# Side-chain swaps in a minibinder against a bacterial NUDIX family NTP pyrophosphohydrolase

Target sequence: MAKKSAGILLFRKNGGQLSVLLVHPGGPFWKNKDAGAWSVPKGEIMEDEDPLERARTEFSEETGQEITGNYIPLAAVTQKGGKKVYCWAVEGNLEASKLSSNTIQIQWPPRSGKMMEIPEVDRWEWFSPEEARIKINPAQVAFIDELEELMNKS

Starting binder: QFFDLDENMREPFKEMMKEFLEYYMELISSGKISPEGSEEEEKRLLREFLRDFLEQFYKLFDRW

Backbone model:
Amino acid sequence: MAKKSAGILLFRKNGGQLSVLLVHPGGPFWKNKDAGAWSVPKGEIMEDEDPLERARTEFSEETGQEITGNYIPLAAVTQKGGKKVYCWAVEGNLEASKLSSNTIQIQWPPRSGKMMEIPEVDRWEWFSPEEARIKINPAQVAFIDELEELMNKS
Amino acid sequence: QFFDLDENMREPFKEMMKEFLEYYMELISSGKISPEGSEEEEKRLLREFLRDFLEQFYKLFDRW
């Protein structure tokens, strides 16, 4: 089943240097995964839902913050497995140490009765474009490339 | 193998499957679960456990 997600690529320019905010998935099975495991904050788009509004909602849930500004649409990408990800870039600045995430609850192991509360995101970090290309899901590298191209043309 | 999995999900999936299988085998060896029924009952029990495993896996990783 092909899924559709929408996300936000938050960027900032400090002293003319571009950086982007990425998030790392929470839970015990992701804690030792780093390169290629990061993502823009994103979530599944429900039927008949406005993708940008979904992206903004997921950003707020996964960071605890809202960003106002000019949302610039980027070309959608397709991750391995067929998931299509729509993304908007927006300029803003947040202090990563002050961000927070919603949680989910799982029963693990299955049928054990043991419940775990897991944050959807356990780390937030600002990365340069070079660092982001290493950290981000490989399909999402295109978002970084497009953003950098846009910033260079302006 | 699972052709639909993102490469970044493959290692977490294997780790979760390993933990799941270790738990399932412990339940059998400790007598808390006994597949003493027919072959059909054994297959049904395994399918139910695998379904529950996949449900928890997708709760964790559907976002990536």

Every structure and binding outcome here comes from prediction, and none from measurement.

## Trial 1: M16->I

M16->I is likely a setback. In the starting design, our first baseline, M16 reaches from the binder's first helix to the target's F29 and W108. With isoleucine, the binder has no reliable modelled position. A flexible, unbranched chain may fit these aromatic rings better than a shorter, branched one.

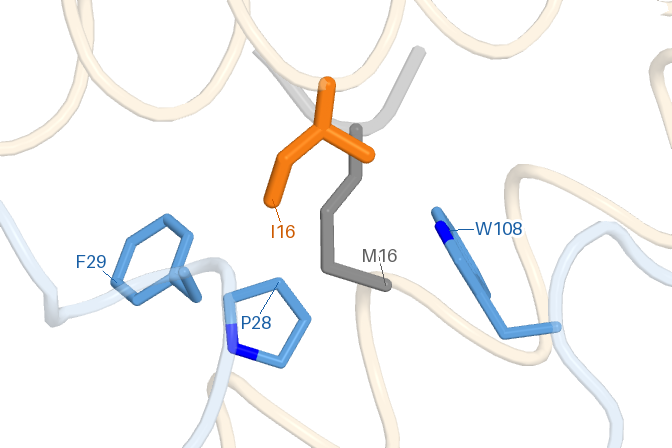
M16->I beside target F29 and W108, with the old side chain gray, the new one orange and target residues blue. Only one of the repeated predictions is pictured each time, with dashes for its possible hydrogen bonds; the text goes by what most predictions agree on, which may be fewer bonds.

## Trial 2: E11->D

E11->D likely makes the binder tighter than the baseline. Both acids lie against the target's positively charged K33, while the binder's P12 loses its contact with that lysine. The shorter acid may hold its charge in a better spot, though the contacts do not explain the gain. D11 is carried forward.

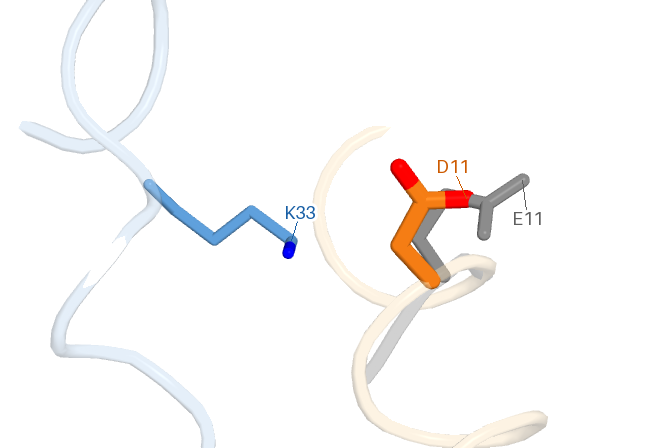
E11->D beside target K33.

## Trial 3: F20->L, R51->L, D52->E and D62->N

Predicted affinity for the variant with F20->L, R51->L, D52->E and D62->N goes down sharply. In the baseline, F20 meets target W108 and P110, while D52 and D62 form salt bridges with target R111 and K3. Removing R51 should ease repulsion from R111, yet the variant cannot be placed with confidence. No single swap can be blamed.

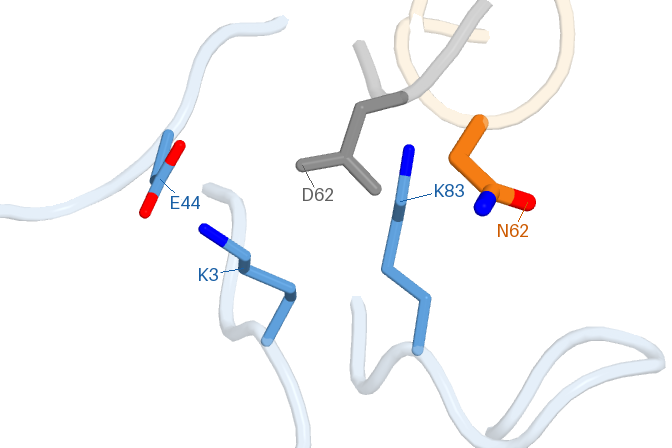
D62->N with target K3, E44 and K83.

## Trial 4: P12->V and E15->I

With P12->V and E15->I, predicted binding outperforms the baseline. P12 only grazes target F29 and K33, whereas valine settles against F29 and W30. Position 15, meanwhile, loosens its contact with F29, and the binder's N8 gains a hydrogen bond to the backbone of target A35. Better nonpolar cover of the aromatic pair is a plausible cause, but neither swap is tested alone. Both join the baseline.

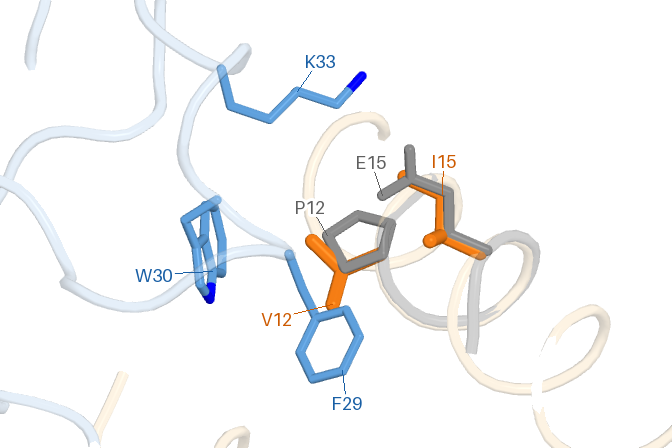
P12->V and E15->I with target F29, W30 and K33.

## Trial 5: F53->M

Once F53->M is introduced, the predicted interaction weakens greatly. F53, on the binder's second helix, rests against target W108 and P110, and the methionine variant yields no dependable complex. Methionine is also hydrophobic, so the loss suggests that these target rings favor a flat, rigid partner.

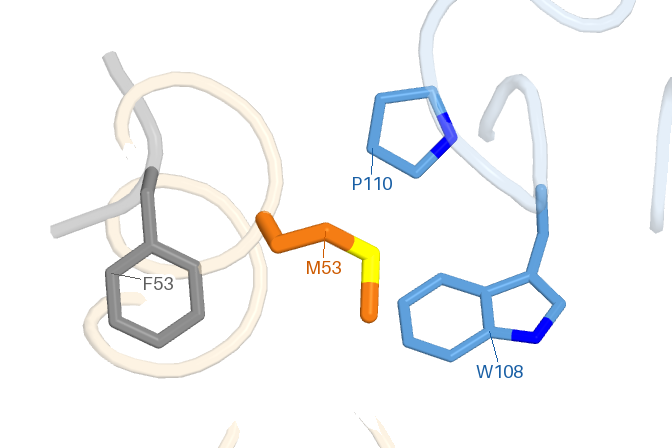
F53->M with target W108 and P110.

## Trial 6: N8->V, Q56->A, D62->A and W64->N

Here's what N8->V, Q56->A, D62->A and W64->N do to this binder: they lower predicted affinity steeply. V8 loses hydrogen bonds to the backbone of target A35 and G36, A56 loses one to target Q107, and A62 gives up the salt bridge with target K3. Among the target residues that surround W64, including V23, H24, P25 and S39, the smaller asparagine lies against only W30. The binder also shifts, and the causes cannot be separated here.

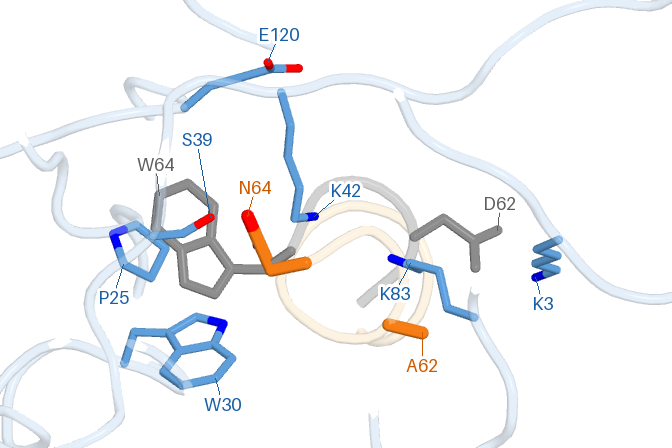
W64->N and D62->A with target K3, P25, W30, S39 and K83.

## Trial 7: D6->Q, E19->P, Y23->W and R63->N

Combining D6->Q, E19->P, Y23->W and R63->N is likely a major setback. In the baseline, D6 and E19 hydrogen-bond to target N137 and W108, Y23 touches target P109 and S112, and R63 pairs with target E120. The variant's placement is uncertain. Proline could disrupt the first helix, but any of these swaps may contribute.

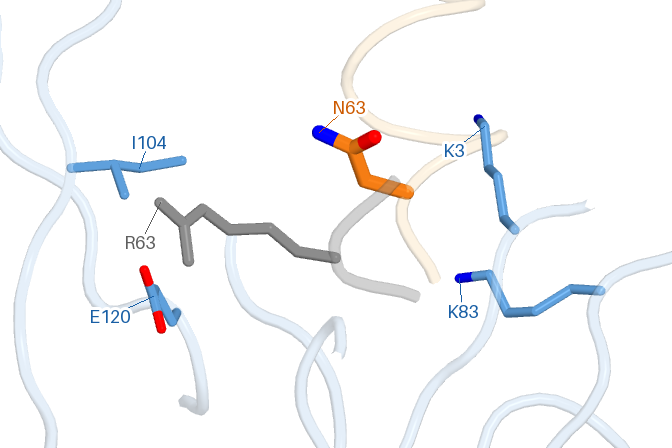
R63->N with target I104 and E120.

## Trial 8: R63->Y

R63->Y likely makes the binder neither tighter nor looser than the baseline. Tyrosine keeps contact with target I104 and E120 but loses the salt bridge to E120 and a backbone hydrogen bond to target K42. Next door, the binder's W64 gains a backbone hydrogen bond to target K83. The positive charge appears dispensable. The baseline retains R63.

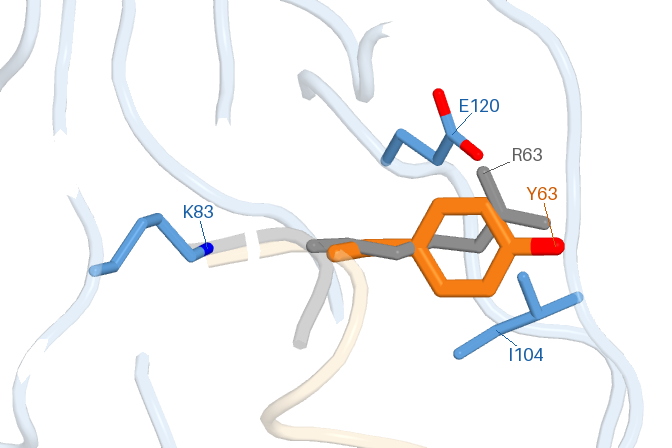
R63->Y with target K83, I104 and E120.

## Trial 9: Y23->H and L60->I

Predicted affinity for the Y23->H and L60->I variant stays about the same. Histidine meets target P109 and S112 just as tyrosine does, suggesting that a smaller ring suffices. I60 keeps leucine's contact with target F29 but loses target I106. Neither swap is adopted.

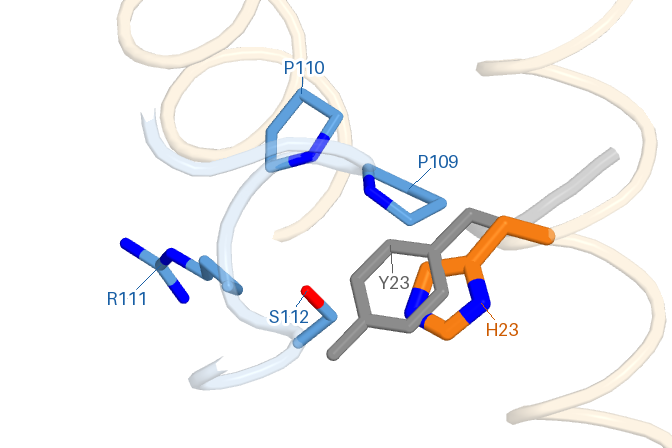
Y23->H with target P109 and S112.

## Trial 10: N8->V

The N8->V variant's predicted binding underperforms the baseline by a wide margin. N8 sits against target W30 and K33 and hydrogen-bonds to the backbone of the target loop at A35 and G36. Valine's side chain cannot make such bonds, which probably explains why no convincing complex emerges. This swap alone could account for the loss in trial 6.

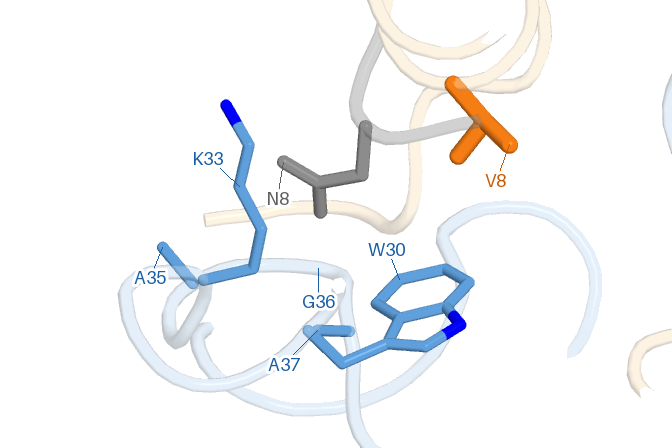
N8->V, laid onto the baseline's pose, with target W30, K33, A35 and G36.

## Trial 11: F3->D

Once F3->D is introduced, the predicted interaction persists essentially unaltered. F3, in the binder's opening loop, has no stable partner on the target, and aspartate only brushes target K80. The position seems too peripheral to matter much, and the baseline stands.

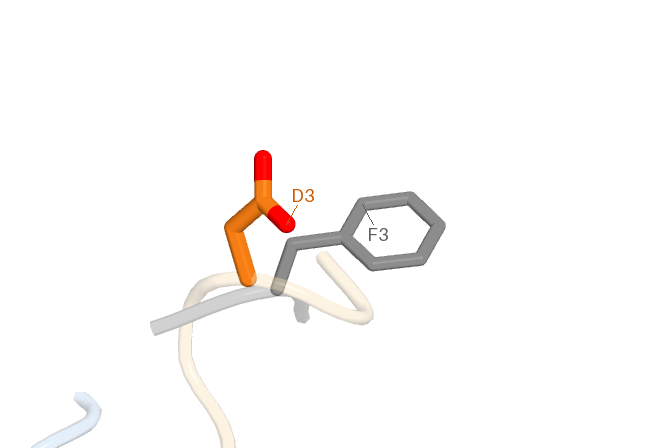
F3->D, with no target residue near enough to be drawn.

## Trial 12: F3->D, F49->Y, L60->V and R63->Y

Here's what F3->D, F49->Y, L60->V and R63->Y do to this binder: they raise predicted affinity. D3 makes no lasting contact, Y49 lies against target R111 as phenylalanine did, and V60 keeps target F29 while releasing I106.

Y63 changes most. It gives up arginine's salt bridge but now reaches target P25, W30 and I118 as well as I104 and E120, and hydrogen-bonds to the backbone of G26. The binder's W64 trades target V23, H24 and S39 for closer contact with A37 and N137.

Since F3->D and R63->Y are each neutral alone, the gain seems to need the other swaps. Perhaps the smaller V60 makes room for the tyrosine ring, although Y49 may also help. All four enter the baseline.

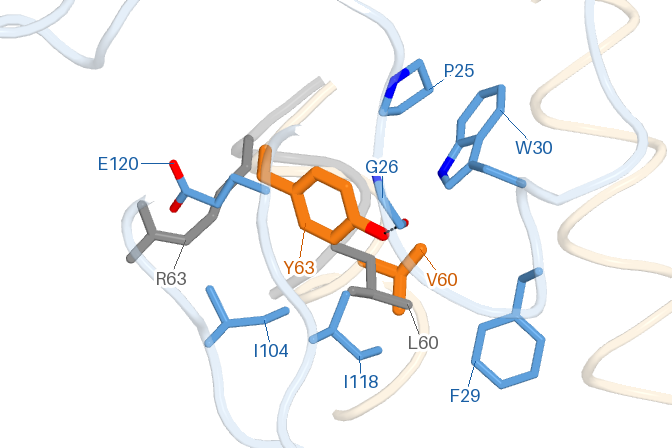
R63->Y and L60->V with target P25, G26, F29, W30, I104, I118 and E120.

## Trial 13: E19->R, F20->L, E48->Y and F61->D

The set E19->R, F20->L, E48->Y and F61->D is likely a severe setback. It replaces a hydrogen-bond acceptor for target W108 (E19), a ring against target P110 (F20) and an acid paired with target R111 (E48). F61 makes only glancing contact. The variant finds no trustworthy fit. F20->L also appears in trial 3, which makes it a suspect without establishing its role.

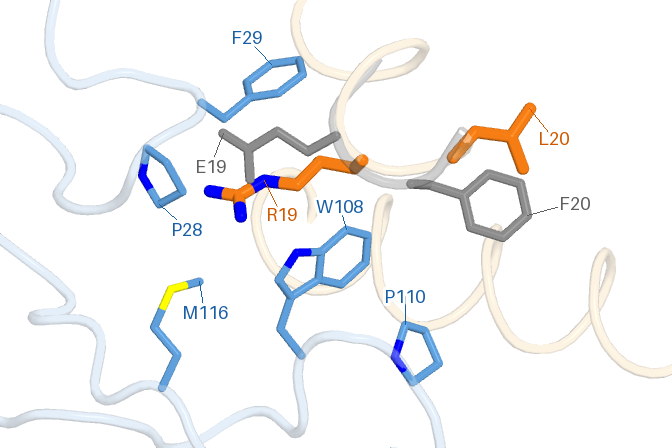
E19->R and F20->L with target F29, W108 and P110.

## Trial 14: D6->T

D6->T likely makes the binder looser than the baseline. D6, in the opening loop, now only skims target K80 and P138. Threonine contacts K80 more fully, but the binder's N8 loses a hydrogen bond to target K33, and Y63 loses target W30 and I118. The cost may come from these indirect changes, or from removing a negative charge near a lysine.

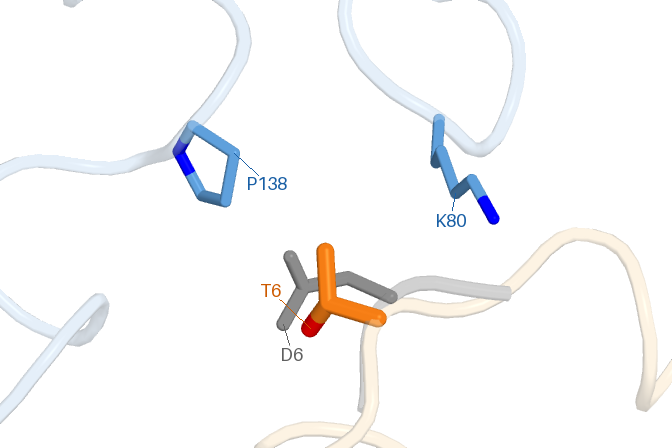
D6->T with target K80 and P138.

## Trial 15: Y49->Q, F53->K, Q56->Y and D62->W

Predicted affinity for the variant with Y49->Q, F53->K, Q56->Y and D62->W goes far down. The baseline sets Y49 against target R111, F53 against W108 and P110, and Q56 along I106 to W108, while D62's backbone bonds to target K83. The variant has no credible bound arrangement. Losing the F53 ring may be enough, as in trial 5, but that swap is not isolated.

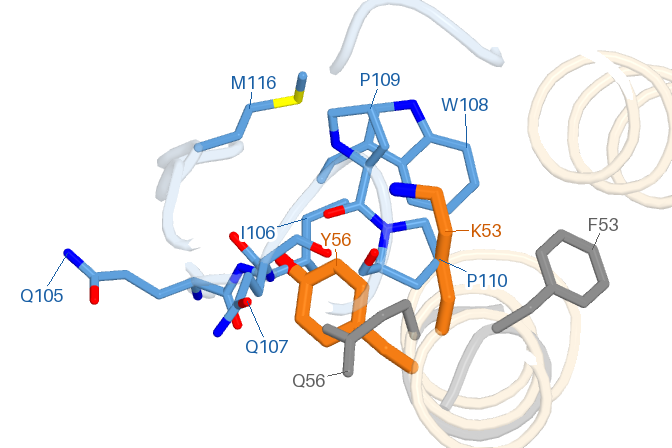
Q56->Y and F53->K, laid onto the baseline's pose, with target I106, Q107, W108 and P110.

## Trial 16: Q56->A

The Q56->A variant's predicted binding parallels the baseline. Alanine still touches target I106 and W108 but loses Q107, including the hydrogen bond to its backbone. Unlike the bonds made by N8, this one seems to add little, perhaps because water replaces it easily. Q56 stays.

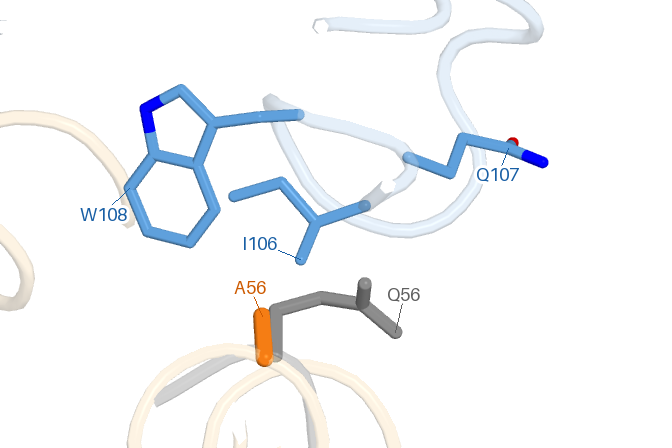
Q56->A with target I106, Q107 and W108.

## Trial 17: D6->T, D62->G, Y63->P and W64->Q

Once D6->T, D62->G, Y63->P and W64->Q are introduced, the predicted interaction weakens. T6 again meets target K80, and G62 preserves the backbone bond to target K83. P63 retains E120 but loses the rest of tyrosine's target surface, and Q64 keeps target P25 and W30 while losing A37 and N137. Removing the rings plausibly hurts, yet D6->T is unfavorable by itself, so their share is unclear.

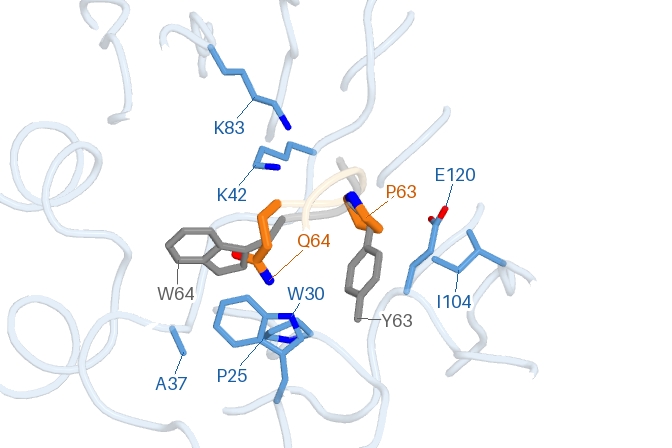
W64->Q and Y63->P with target P25, W30, A37, K42 and E120.

## Trial 18: D4->E and K59->N

Here's what D4->E and K59->N do to this binder: they lower predicted affinity. Either acid at position 4 only grazes target K80 and G81. Lysine's long chain lies against target I106, which the shorter asparagine scarcely reaches, and the binder's Y63 again loses target W30 and I118. Reduced nonpolar contact is a reasonable explanation, though the swaps are not tested separately.

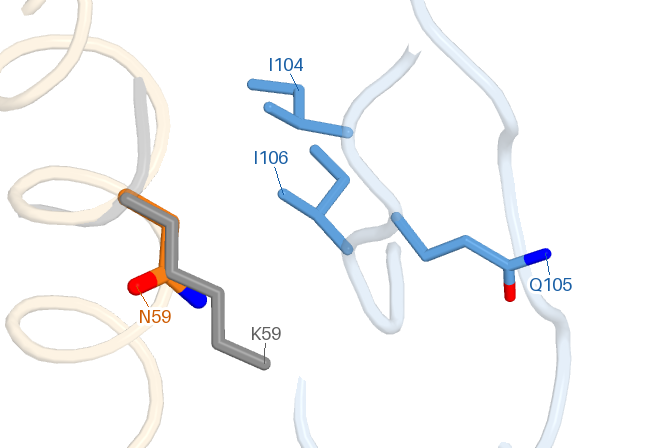
K59->N with target I104, Q105 and I106.

## Trial 19: K18->G

K18->G is likely a wash. Neither residue at this first-helix position has a consistent target contact. Glycine can destabilize a helix, but no cost shows in the predicted binding. The baseline keeps K18.

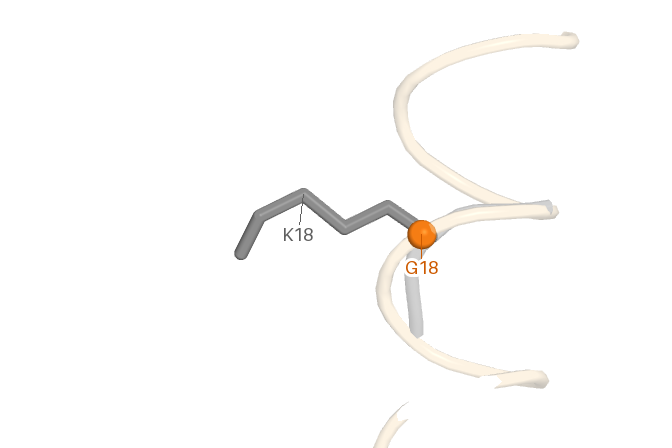
K18->G, with no target residue near enough to be drawn.

## The resulting design

The best design comes from trial 12 and carries F3->D, E11->D, P12->V, E15->I, F49->Y, L60->V and R63->Y. It is predicted to bind far better than the starting binder, with a confidently modelled interface.

Final binder: QFDDLDENMRDVFKIMMKEFLEYYMELISSGKISPEGSEEEEKRLLREYLRDFLEQFYKVFDYW

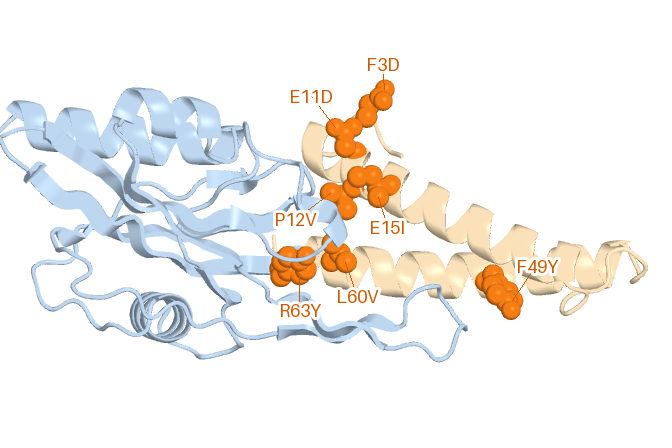
The final complex, with the target pale blue, the binder pale orange and side chains that differ from the start as orange spheres.

## What this target wants from a binder

The predictions favor nonpolar cover for the target's exposed rings. The binder's M9, V12, M16 and V60 cover target F29 and W30, while M16, F20 and F53 meet target W108 and P110. Single swaps support an unbranched methionine at binder position 16 and an aromatic ring at 53.

Among polar contacts, the clearest preference is for asparagine at binder position 8, bonding to the target backbone at A35 and G36. Aspartate is favored over glutamate at 11, where it ends up in a salt bridge with target K33, and over threonine at 6. The binder's E48 and D52 complement target R111, and E19 bonds to target W108, though none is tested alone.

At the binder's C-terminus, the favored arrangement sets Y63 and W64 against target P25 and W30, with tyrosine helping only in a combination that includes V60 and Y49. Binder positions 3 and 18 appear tolerant, and 56 accepts alanine.

The predictions argue against valine at binder position 8, isoleucine at 16 and methionine at 53. More tentatively, they discourage shrinking F20, K59 or W64 and placing proline within the binder's helices.